# Designing a minibinder for a Clostridium DUF1284 protein

The target is a DUF1284 domain-containing protein from Clostridium.

Target sequence: MIKLRPHHLLCLQGYEGKGYDEFFTKNMDKIYDALNNDFSILFQLQTHNDSICECCPNKIDEFNCNSNEKIIAMDNKVLSKFNLKPNGVYNFHHTIEFINSKITYDIFENICGSCEWYDLGICKEKIFKK

Starting binder sequence: MTEEEYIKLMEKAQKDYRERREEMKEDFAEEHADDDEPDEEAVAEFKEELYETGKEFAKELGEITDKWIAEQ

Backbone model:
Amino acid sequence: MIKLRPHHLLCLQGYEGKGYDEFFTKNMDKIYDALNNDFSILFQLQTHNDSICECCPNKIDEFNCNSNEKIIAMDNKVLSKFNLKPNGVYNFHHTIEFINSKITYDIFENICGSCEWYDLGICKEKIFKK
Amino acid sequence: MTEEEYIKLMEKAQKDYRERREEMKEDFAEEHADDDEPDEEAVAEFKEELYETGKEFAKELGEITDKWIAEQ
């Protein structure tokens, strides 16, 4: 079962095949395709490094990354804003529709405003354009 | 319901959808078995049908999740 940290539910919506390096993007492409080509796909929420983090250059170990406090804060905001259970099992497509039905510009900024990619506006455009 | 019962329901529903999806693909392939290249309109209609079936299924899974959350 695919494991996802909560804030990746937003980041995956903005993914355009670009990232830190080819090792990261090959893994991300695989996960992205699996999630988007099967409406039945299940995932489990995980509050530490997940399937996407496996190939991330910022990963230190299973429980830590270079920006650990910031990333944990983003995860907790997603869990609280959308009433998601830590380690809960969900359908990806339904969960994305639920999030997008409730998310506002203020909520998005509160969660992702400290993200190093925030100023690019790609995630914001993709989440709110739909 | 318990978390274990919830996960079993979700996995069963996923299996049922995957079986339905494969059946739809097999039916389309049989319908166009004599075609070297299926009509673009027929392919587009089939893709739309797959998409709508997938959305219906995601809604059903969401209803299971909503019940589980409500019981917590």

All structures and effects on binding described here are computed predictions, not laboratory measurements.

## Candidate 1

Is tryptophan in place of the binder's Met10 expected to increase affinity for the target?

Prediction: No; a large decrease is expected. Met10, in the first helix, rests against target Leu42. With tryptophan there, the binder cannot be placed reliably on the target. The rigid double ring may be too bulky for a space that suits flexible methionine. The starting design remains the current lead.

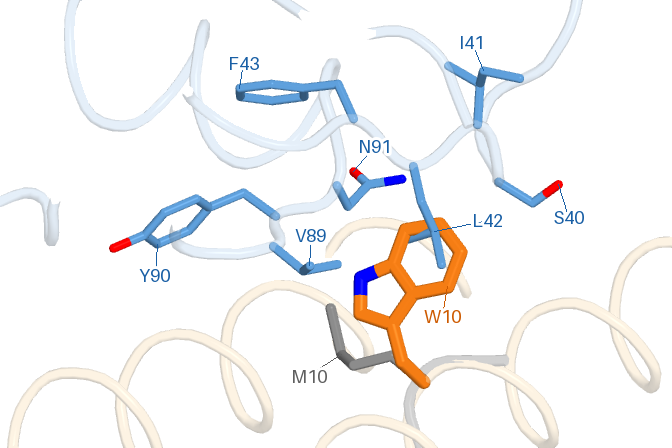
Tryptophan (orange) in place of binder Met10 (gray), overlaid on the earlier pose, with target residues including Leu42, Val89 and Tyr90 in blue. In every panel, a dashed line is a polar contact in that particular model; a bond that most other predictions lack is treated as absent in the text.

## Candidate 2

In predicted binding, is valine in place of the binder's Ala58 an improvement or a regression over the current lead?

Prediction: An improvement. Ala58, in the second helix, only grazes target Phe39, Asn91, His93 and His94. Valine packs against Phe39, His93 and His94, so its two extra methyl groups probably fill a gap among these rings. Binder Trp68 also gains contact with target Tyr90. Val58 is carried forward.

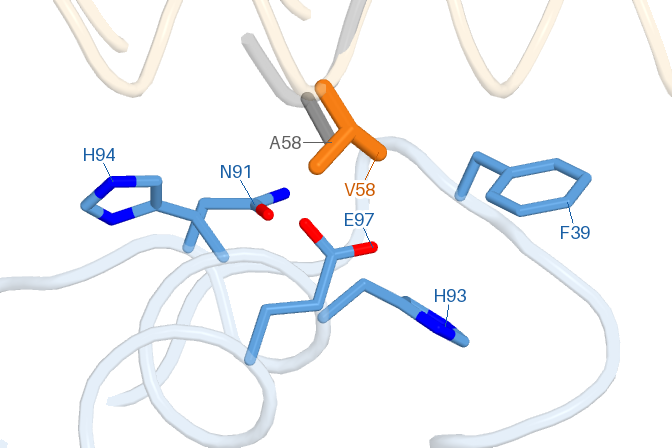
Valine in place of binder Ala58, with target Phe39, His93 and His94.

## Candidate 3

Against this target, is the candidate with arginine in place of binder Leu61 predicted to improve on the current lead?

Prediction: No, it is a large step backward. Leu61, in the second helix, lies against target Asn91, whereas the arginine variant has no dependable binding arrangement. A plausible reason is the cost of burying a long, charged side chain where a hydrophobic one fits. Leu61 stays.

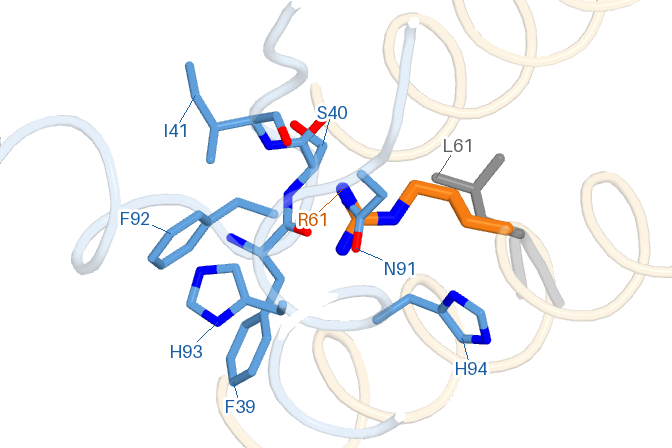
Arginine in place of binder Leu61, overlaid on the earlier pose, with target Ser40, Asn91 and His93.

## Candidate 4

Is isoleucine in place of the binder's Tyr51 expected to raise affinity?

Prediction: No; essentially no change is expected. Tyr51, in the second helix, packs against target Phe39, which isoleucine hardly reaches. The salt bridge from binder Lys55 to target Glu97 also disappears, suggesting that neither interaction is decisive. The current lead keeps Tyr51.

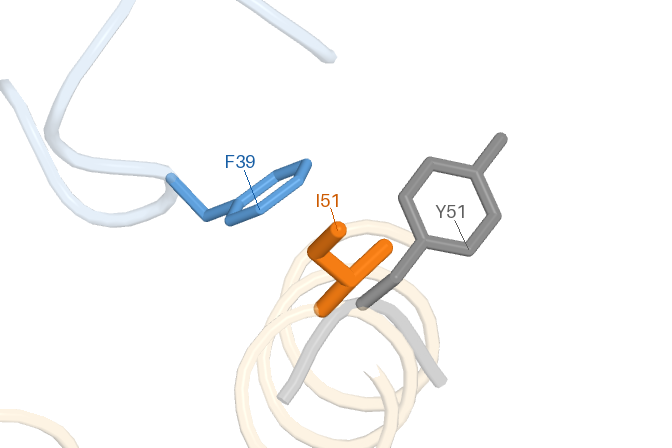
Isoleucine in place of binder Tyr51, with target Phe39.

## Candidate 5

For predicted binding, are aspartate in place of binder Glu3 and arginine in place of binder Lys55 together an improvement or a regression?

Prediction: Neither; the candidate performs on par with the current lead. In the first helix, the shorter aspartate loses Glu3's salt bridge to target Lys85. In the second, arginine preserves lysine's positive charge, its contact with target Phe39 and its salt bridge to target Glu97. The lost bridge may matter little, although the two mutations could offset each other. Neither is kept.

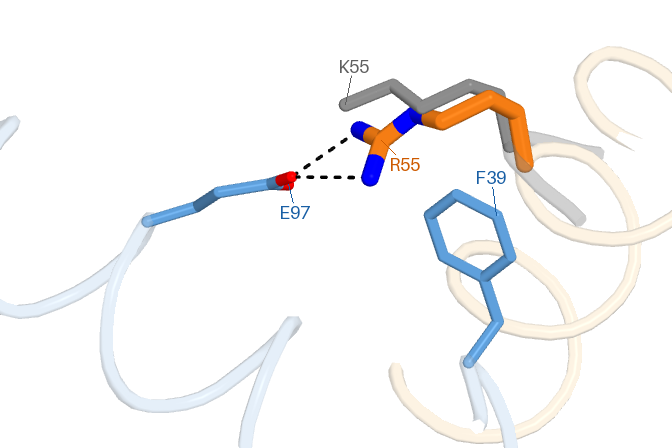
Arginine in place of binder Lys55, with target Phe39 and Glu97.

## Candidate 6

Is valine in place of the binder's Ile7 predicted to improve on the current lead?

Prediction: No, the two are roughly equal. Both branched, hydrophobic side chains reach from the first helix to target Val89, so isoleucine's extra carbon appears to add little. Ile7 stays.

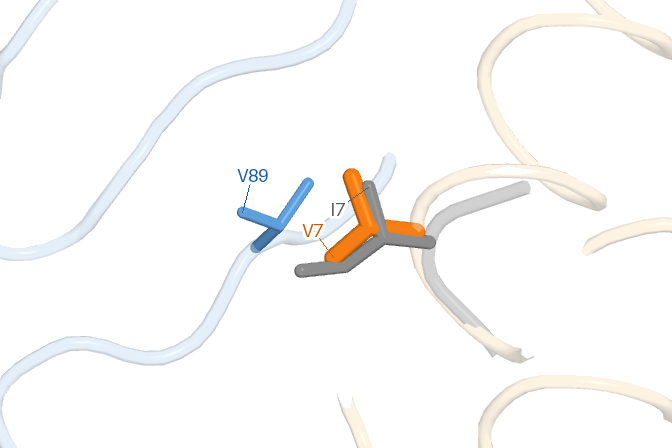
Valine in place of binder Ile7, with target Val89.

## Candidate 7

Are leucine in place of binder Met10 and phenylalanine in place of binder Val58 expected to increase affinity?

Prediction: No; a large decrease is expected. In the current lead, Met10 contacts target Leu42 and Tyr90, while Val58 sits among target Phe39, His93 and His94. The double mutant yields no trustworthy model of the complex. Phenylalanine may overfill the space that valine occupies, or branched leucine may fit less well than methionine; the effects cannot be separated. Both mutations are dropped.

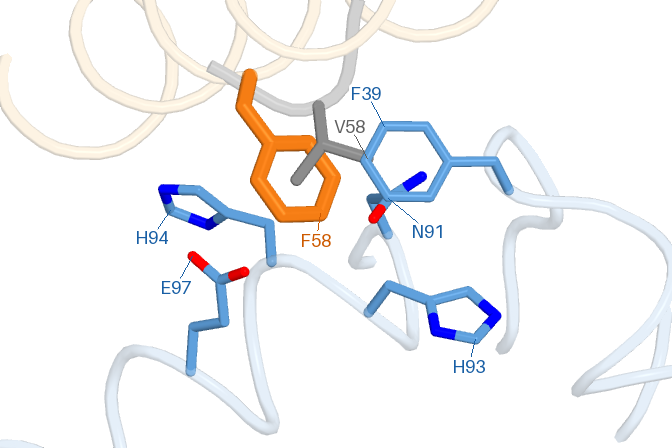
Phenylalanine in place of binder Val58, with target Phe39, His93 and His94.

## Candidate 8

In modelled binding, is phenylalanine in place of the binder's Tyr17 an improvement or a regression?

Prediction: An improvement. Tyr17, in the first helix, touches target Phe39 and Ser40, while phenylalanine keeps only the Ser40 contact. Binder Gln14 also moves its hydrogen bond from the backbone of target Ser40 to that of Leu42. These contacts do not clearly explain the gain, though removing the hydroxyl may avoid the cost of partly burying a polar group. Phe17 joins Val58 in the current lead.

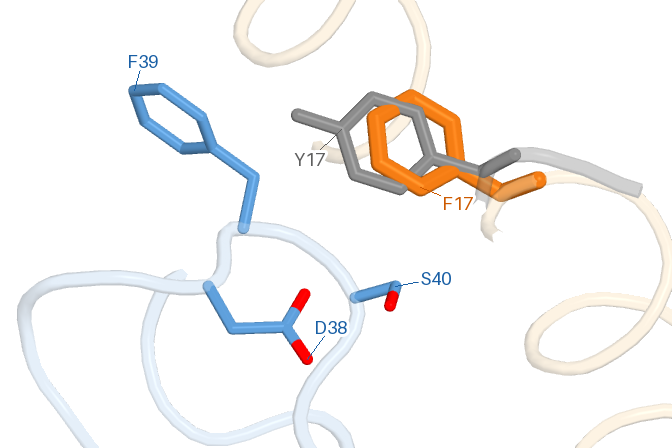
Phenylalanine in place of binder Tyr17, with target Asp38, Phe39 and Ser40.

## Candidate 9

Is a binder with histidine in place of Glu11 and leucine in place of Phe17 predicted to improve on the current lead?

Prediction: No, it is a large step backward. Glu11, in the first helix, only brushes target Met1 and Leu42. Histidine settles against Leu42, and leucine touches target Phe39 as well as Ser40. However, binder Arg21 loses its salt bridge to target Asp38, and binder Gln14 shifts its hydrogen bond from the target's Leu42 backbone back to Ser40. The lost bridge may outweigh the added packing, but neither mutation can be blamed alone. Neither is kept.

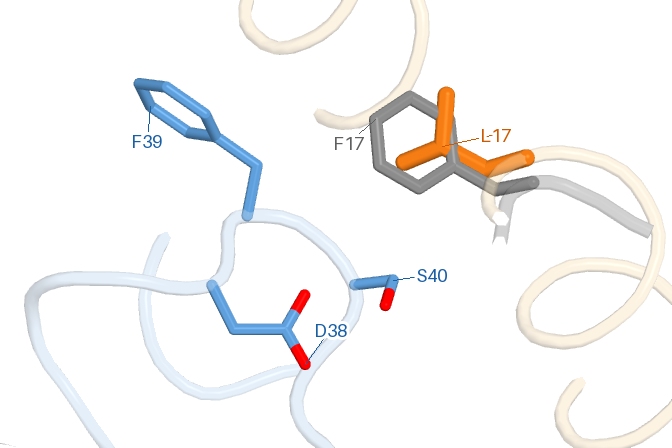
Leucine in place of binder Phe17, with target Asp38, Phe39 and Ser40.

## Candidate 10

Are lysine in place of binder Glu11 and arginine in place of binder Thr53 expected to increase affinity?

Prediction: Yes, an increase is expected. Lysine, like glutamate, only skims target Met1 and Leu42, and position 53 in the second helix makes no lasting target contact before or after. Binder Gln14 now hydrogen-bonds to the backbone of target Ser40 instead of Leu42. The contacts leave the gain unexplained; a more positive overall charge or steadier helices might contribute. Both mutations are carried forward, their separate effects unknown.

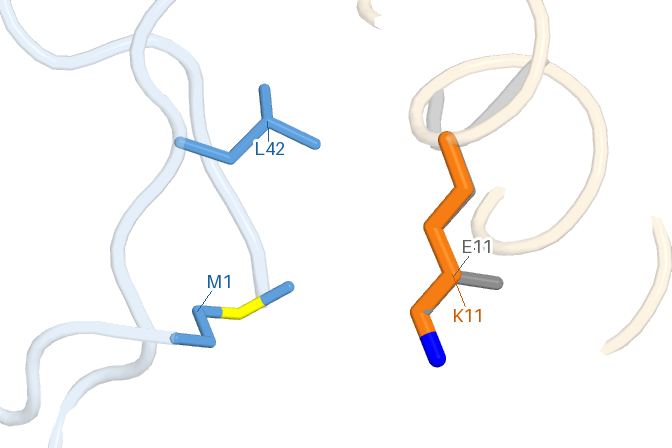
Lysine in place of binder Glu11, with target Met1 and Leu42.

## Candidate 11

In predicted binding, is isoleucine in place of the binder's Gln14 an improvement or a regression?

Prediction: A regression. Isoleucine preserves the packing of this first-helix position against target Ser40 and Leu42, but its hydrocarbon side chain cannot hydrogen-bond to the Ser40 backbone. Binder Met10 also loses contact with target Leu42 and Tyr90, while binder Trp68 gains contact with Tyr90. The missing bond and disturbed packing probably account for the decline. Gln14 stays.

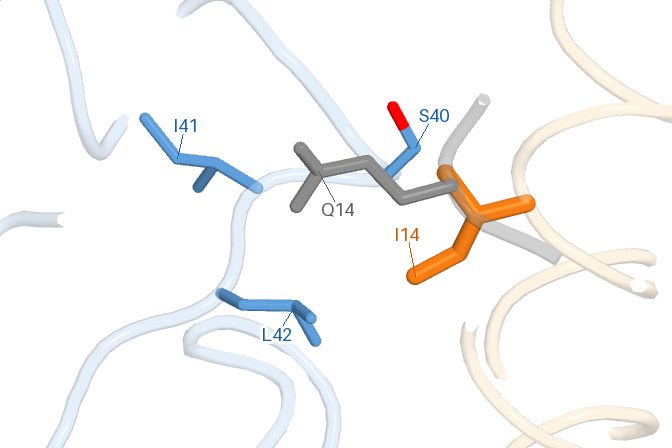
Isoleucine in place of binder Gln14, with target Ser40, Ile41 and Leu42.

## Candidate 12

Is leucine in place of the binder's Phe17, as a single mutation, predicted to improve on the current lead?

Prediction: No, it is a step backward. Both side chains lie against target Ser40, so no lost partner explains the result. A flat aromatic ring may cover this surface better than branched leucine does. This suggests that leucine also contributes to the decline in candidate 9. Phe17 stays.

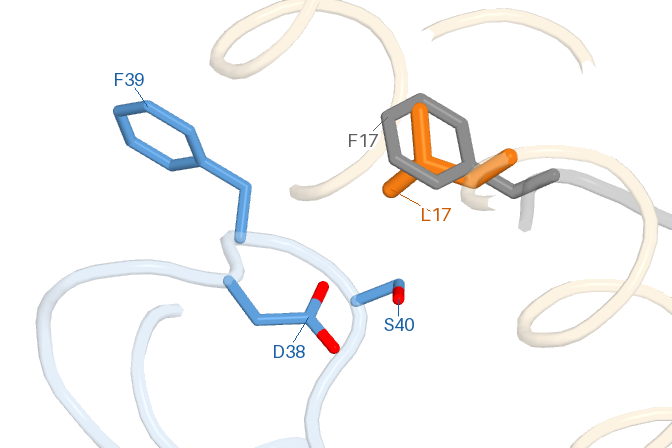
Leucine in place of binder Phe17, with target Asp38, Phe39 and Ser40.

## Candidate 13

Is tyrosine in place of the binder's Arg18 expected to strengthen binding?

Prediction: No; much weaker binding is expected. Arg18, in the first helix, forms a salt bridge with target Asp38. Tyrosine touches Asp38 and hydrogen-bonds to it and to target Ser40, but carries no charge. Binder Arg21 loses its own bridge to Asp38, and binder Met10 and Thr65 lose contact with target Tyr90 and His94, respectively. Neutral hydrogen bonds seem a poor substitute for charge pairing here. Arg18 stays.

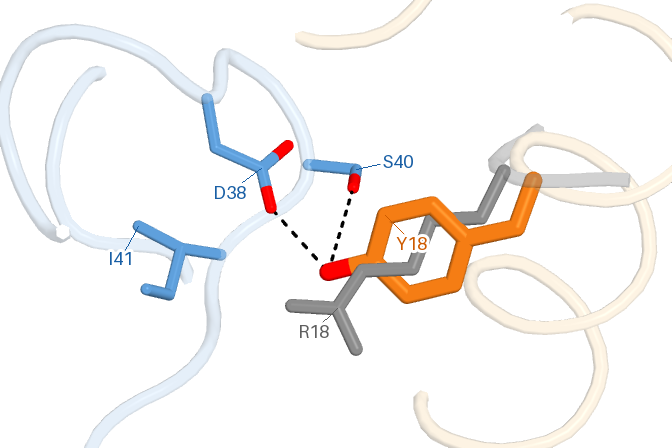
Tyrosine in place of binder Arg18, with target Asp38, Ser40 and Ile41.

## Candidate 14

In computed binding, is aspartate in place of the binder's Tyr6 an improvement or a regression?

Prediction: A regression. Tyr6, in the first helix, hydrogen-bonds to the backbone of target Val89, whereas aspartate finds no consistent partner. Binder Thr65 and Gln72 lose their respective contacts with target His94 and Lys85. New contacts from binder Glu3, Met10 and Trp68 to target Lys85, Val89 and Tyr90, in that order, apparently do not compensate. A short, charged side chain probably suits this partly hydrophobic patch poorly. The mutation is dropped.

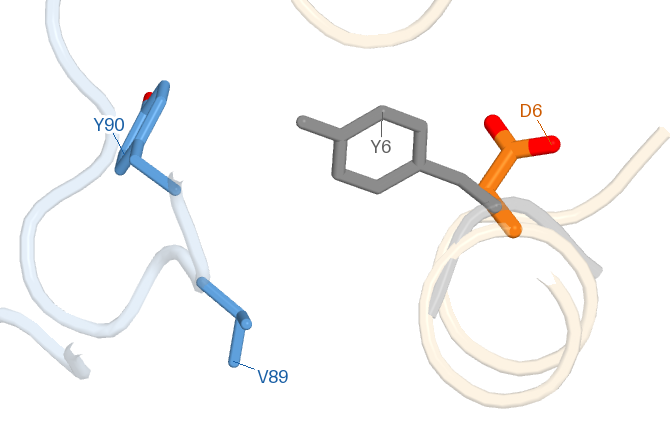
Aspartate in place of binder Tyr6, with target Val89 and Tyr90.

## Candidate 15

Is a binder with arginine in place of Gln14 and alanine in place of Phe17 predicted to improve on the current lead?

Prediction: No, it is a large step backward. Both original residues meet target Ser40, and Gln14 also bonds to its backbone and touches target Leu42. With both replaced, the binder's position on the target becomes uncertain. Arginine may crowd the site while alanine leaves a gap, but their shares are unknown. Neither is kept.

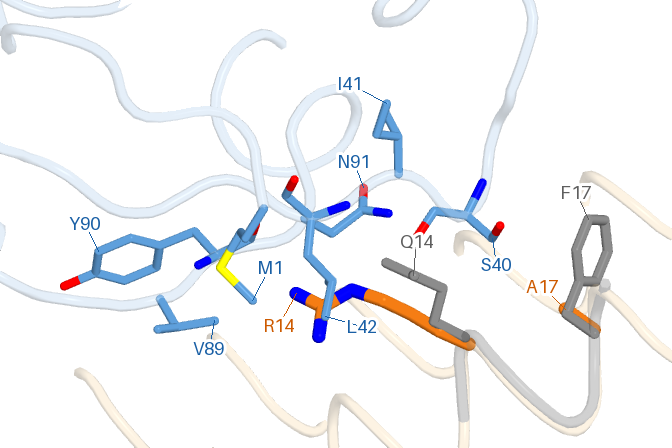
Arginine in place of binder Gln14 and alanine in place of binder Phe17, overlaid on the earlier pose, with target Ser40, Ile41 and Leu42.

## Candidate 16

Is phenylalanine in place of the binder's Tyr6 expected to increase affinity?

Prediction: Yes, an increase is expected. Without the hydroxyl, the hydrogen bond to the backbone of target Val89 is gone, and the ring rests against target Tyr90. Binder Glu3 gains contact with target Lys85, binder Met10 gains contact with target Asn91, and the backbone of binder Ile69 hydrogen-bonds to target Asn83. Since aspartate loses the same Val89 bond and fares worse, the ring appears to matter more than that bond. Phe6 is carried forward.

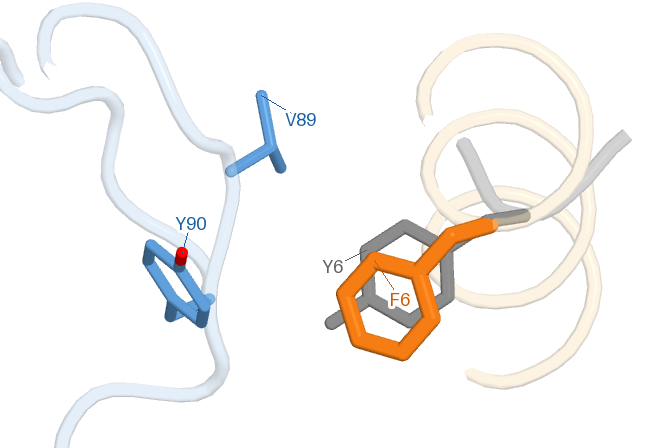
Phenylalanine in place of binder Tyr6, with target Val89 and Tyr90.

## Candidate 17

In predicted binding, is glutamate in place of the binder's Asp66 an improvement or a regression?

Prediction: Neither; it performs on par with the current lead. From the second helix, both acidic side chains hydrogen-bond to target His94. The longer glutamate also packs against target His94 and Phe98, but the cost of ordering a more flexible chain may cancel any benefit. Asp66 stays.

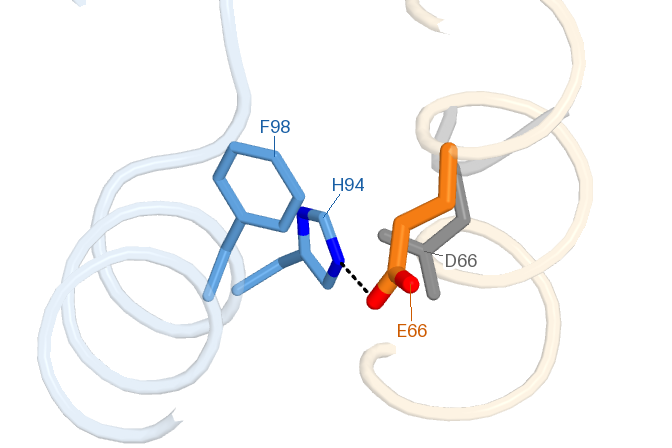
Glutamate in place of binder Asp66, with target His94 and Phe98.

## Candidate 18

Is leucine in place of the binder's Ile69 predicted to improve on the current lead?

Prediction: No, the two are roughly equal. Ile69, late in the second helix, touches target Asn83, Tyr90 and Phe98, and its backbone hydrogen-bonds to Asn83. Leucine keeps only the Tyr90 contact, and binder Glu3 parts from target Lys85. The lost interactions seem to contribute little. Ile69 stays.

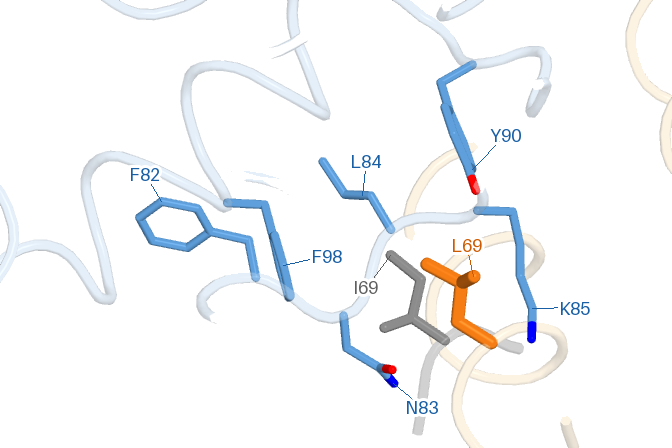
Leucine in place of binder Ile69, with target Asn83, Tyr90 and Phe98.

## The final design

The best design is candidate 16, which is predicted to bind far better than the starting binder. Its mutations supply Phe6, Lys11, Phe17, Arg53 and Val58, and its interface is modelled with confidence.

Final binder sequence: MTEEEFIKLMKKAQKDFRERREEMKEDFAEEHADDDEPDEEAVAEFKEELYERGKEFVKELGEITDKWIAEQ

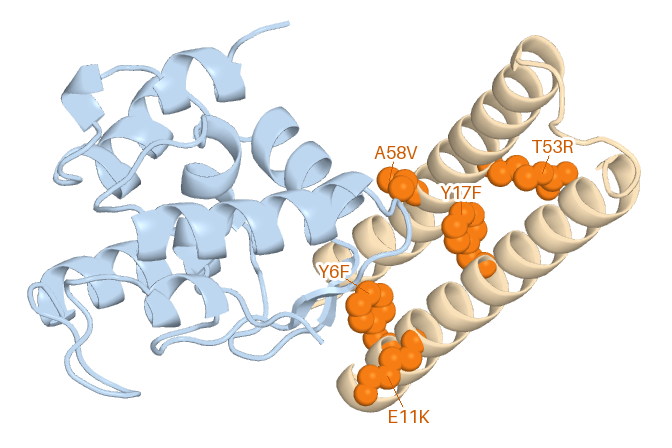
The final complex, with the target in pale blue, the binder in pale orange and the side chains that differ from the start as orange spheres.

## What this target wants from a binder

On the binder's first helix, the predictions favor phenylalanine at positions 6 and 17, facing target Tyr90 and Ser40, and methionine at 10, against target Leu42, Tyr90 and Asn91. They also favor keeping binder Gln14 to bond with the target backbone, and binder Arg18 and Arg21 to pair with target Asp38.

On the second helix, they favor modest hydrophobic side chains: valine at 58, among target Phe39, His93 and His94, and leucine at 61, against target Asn91. Binder Lys11 and Arg53 are favored as a pair despite little direct contact. Binder positions 3, 7, 51, 55, 66 and 69 tolerate the mutations tried, without predicted gain.

The predictions argue against tryptophan at binder position 10, arginine at 61, aspartate at 6, isoleucine at 14, leucine at 17 and tyrosine at 18. They favor a match in size and chemistry over simply adding contacts.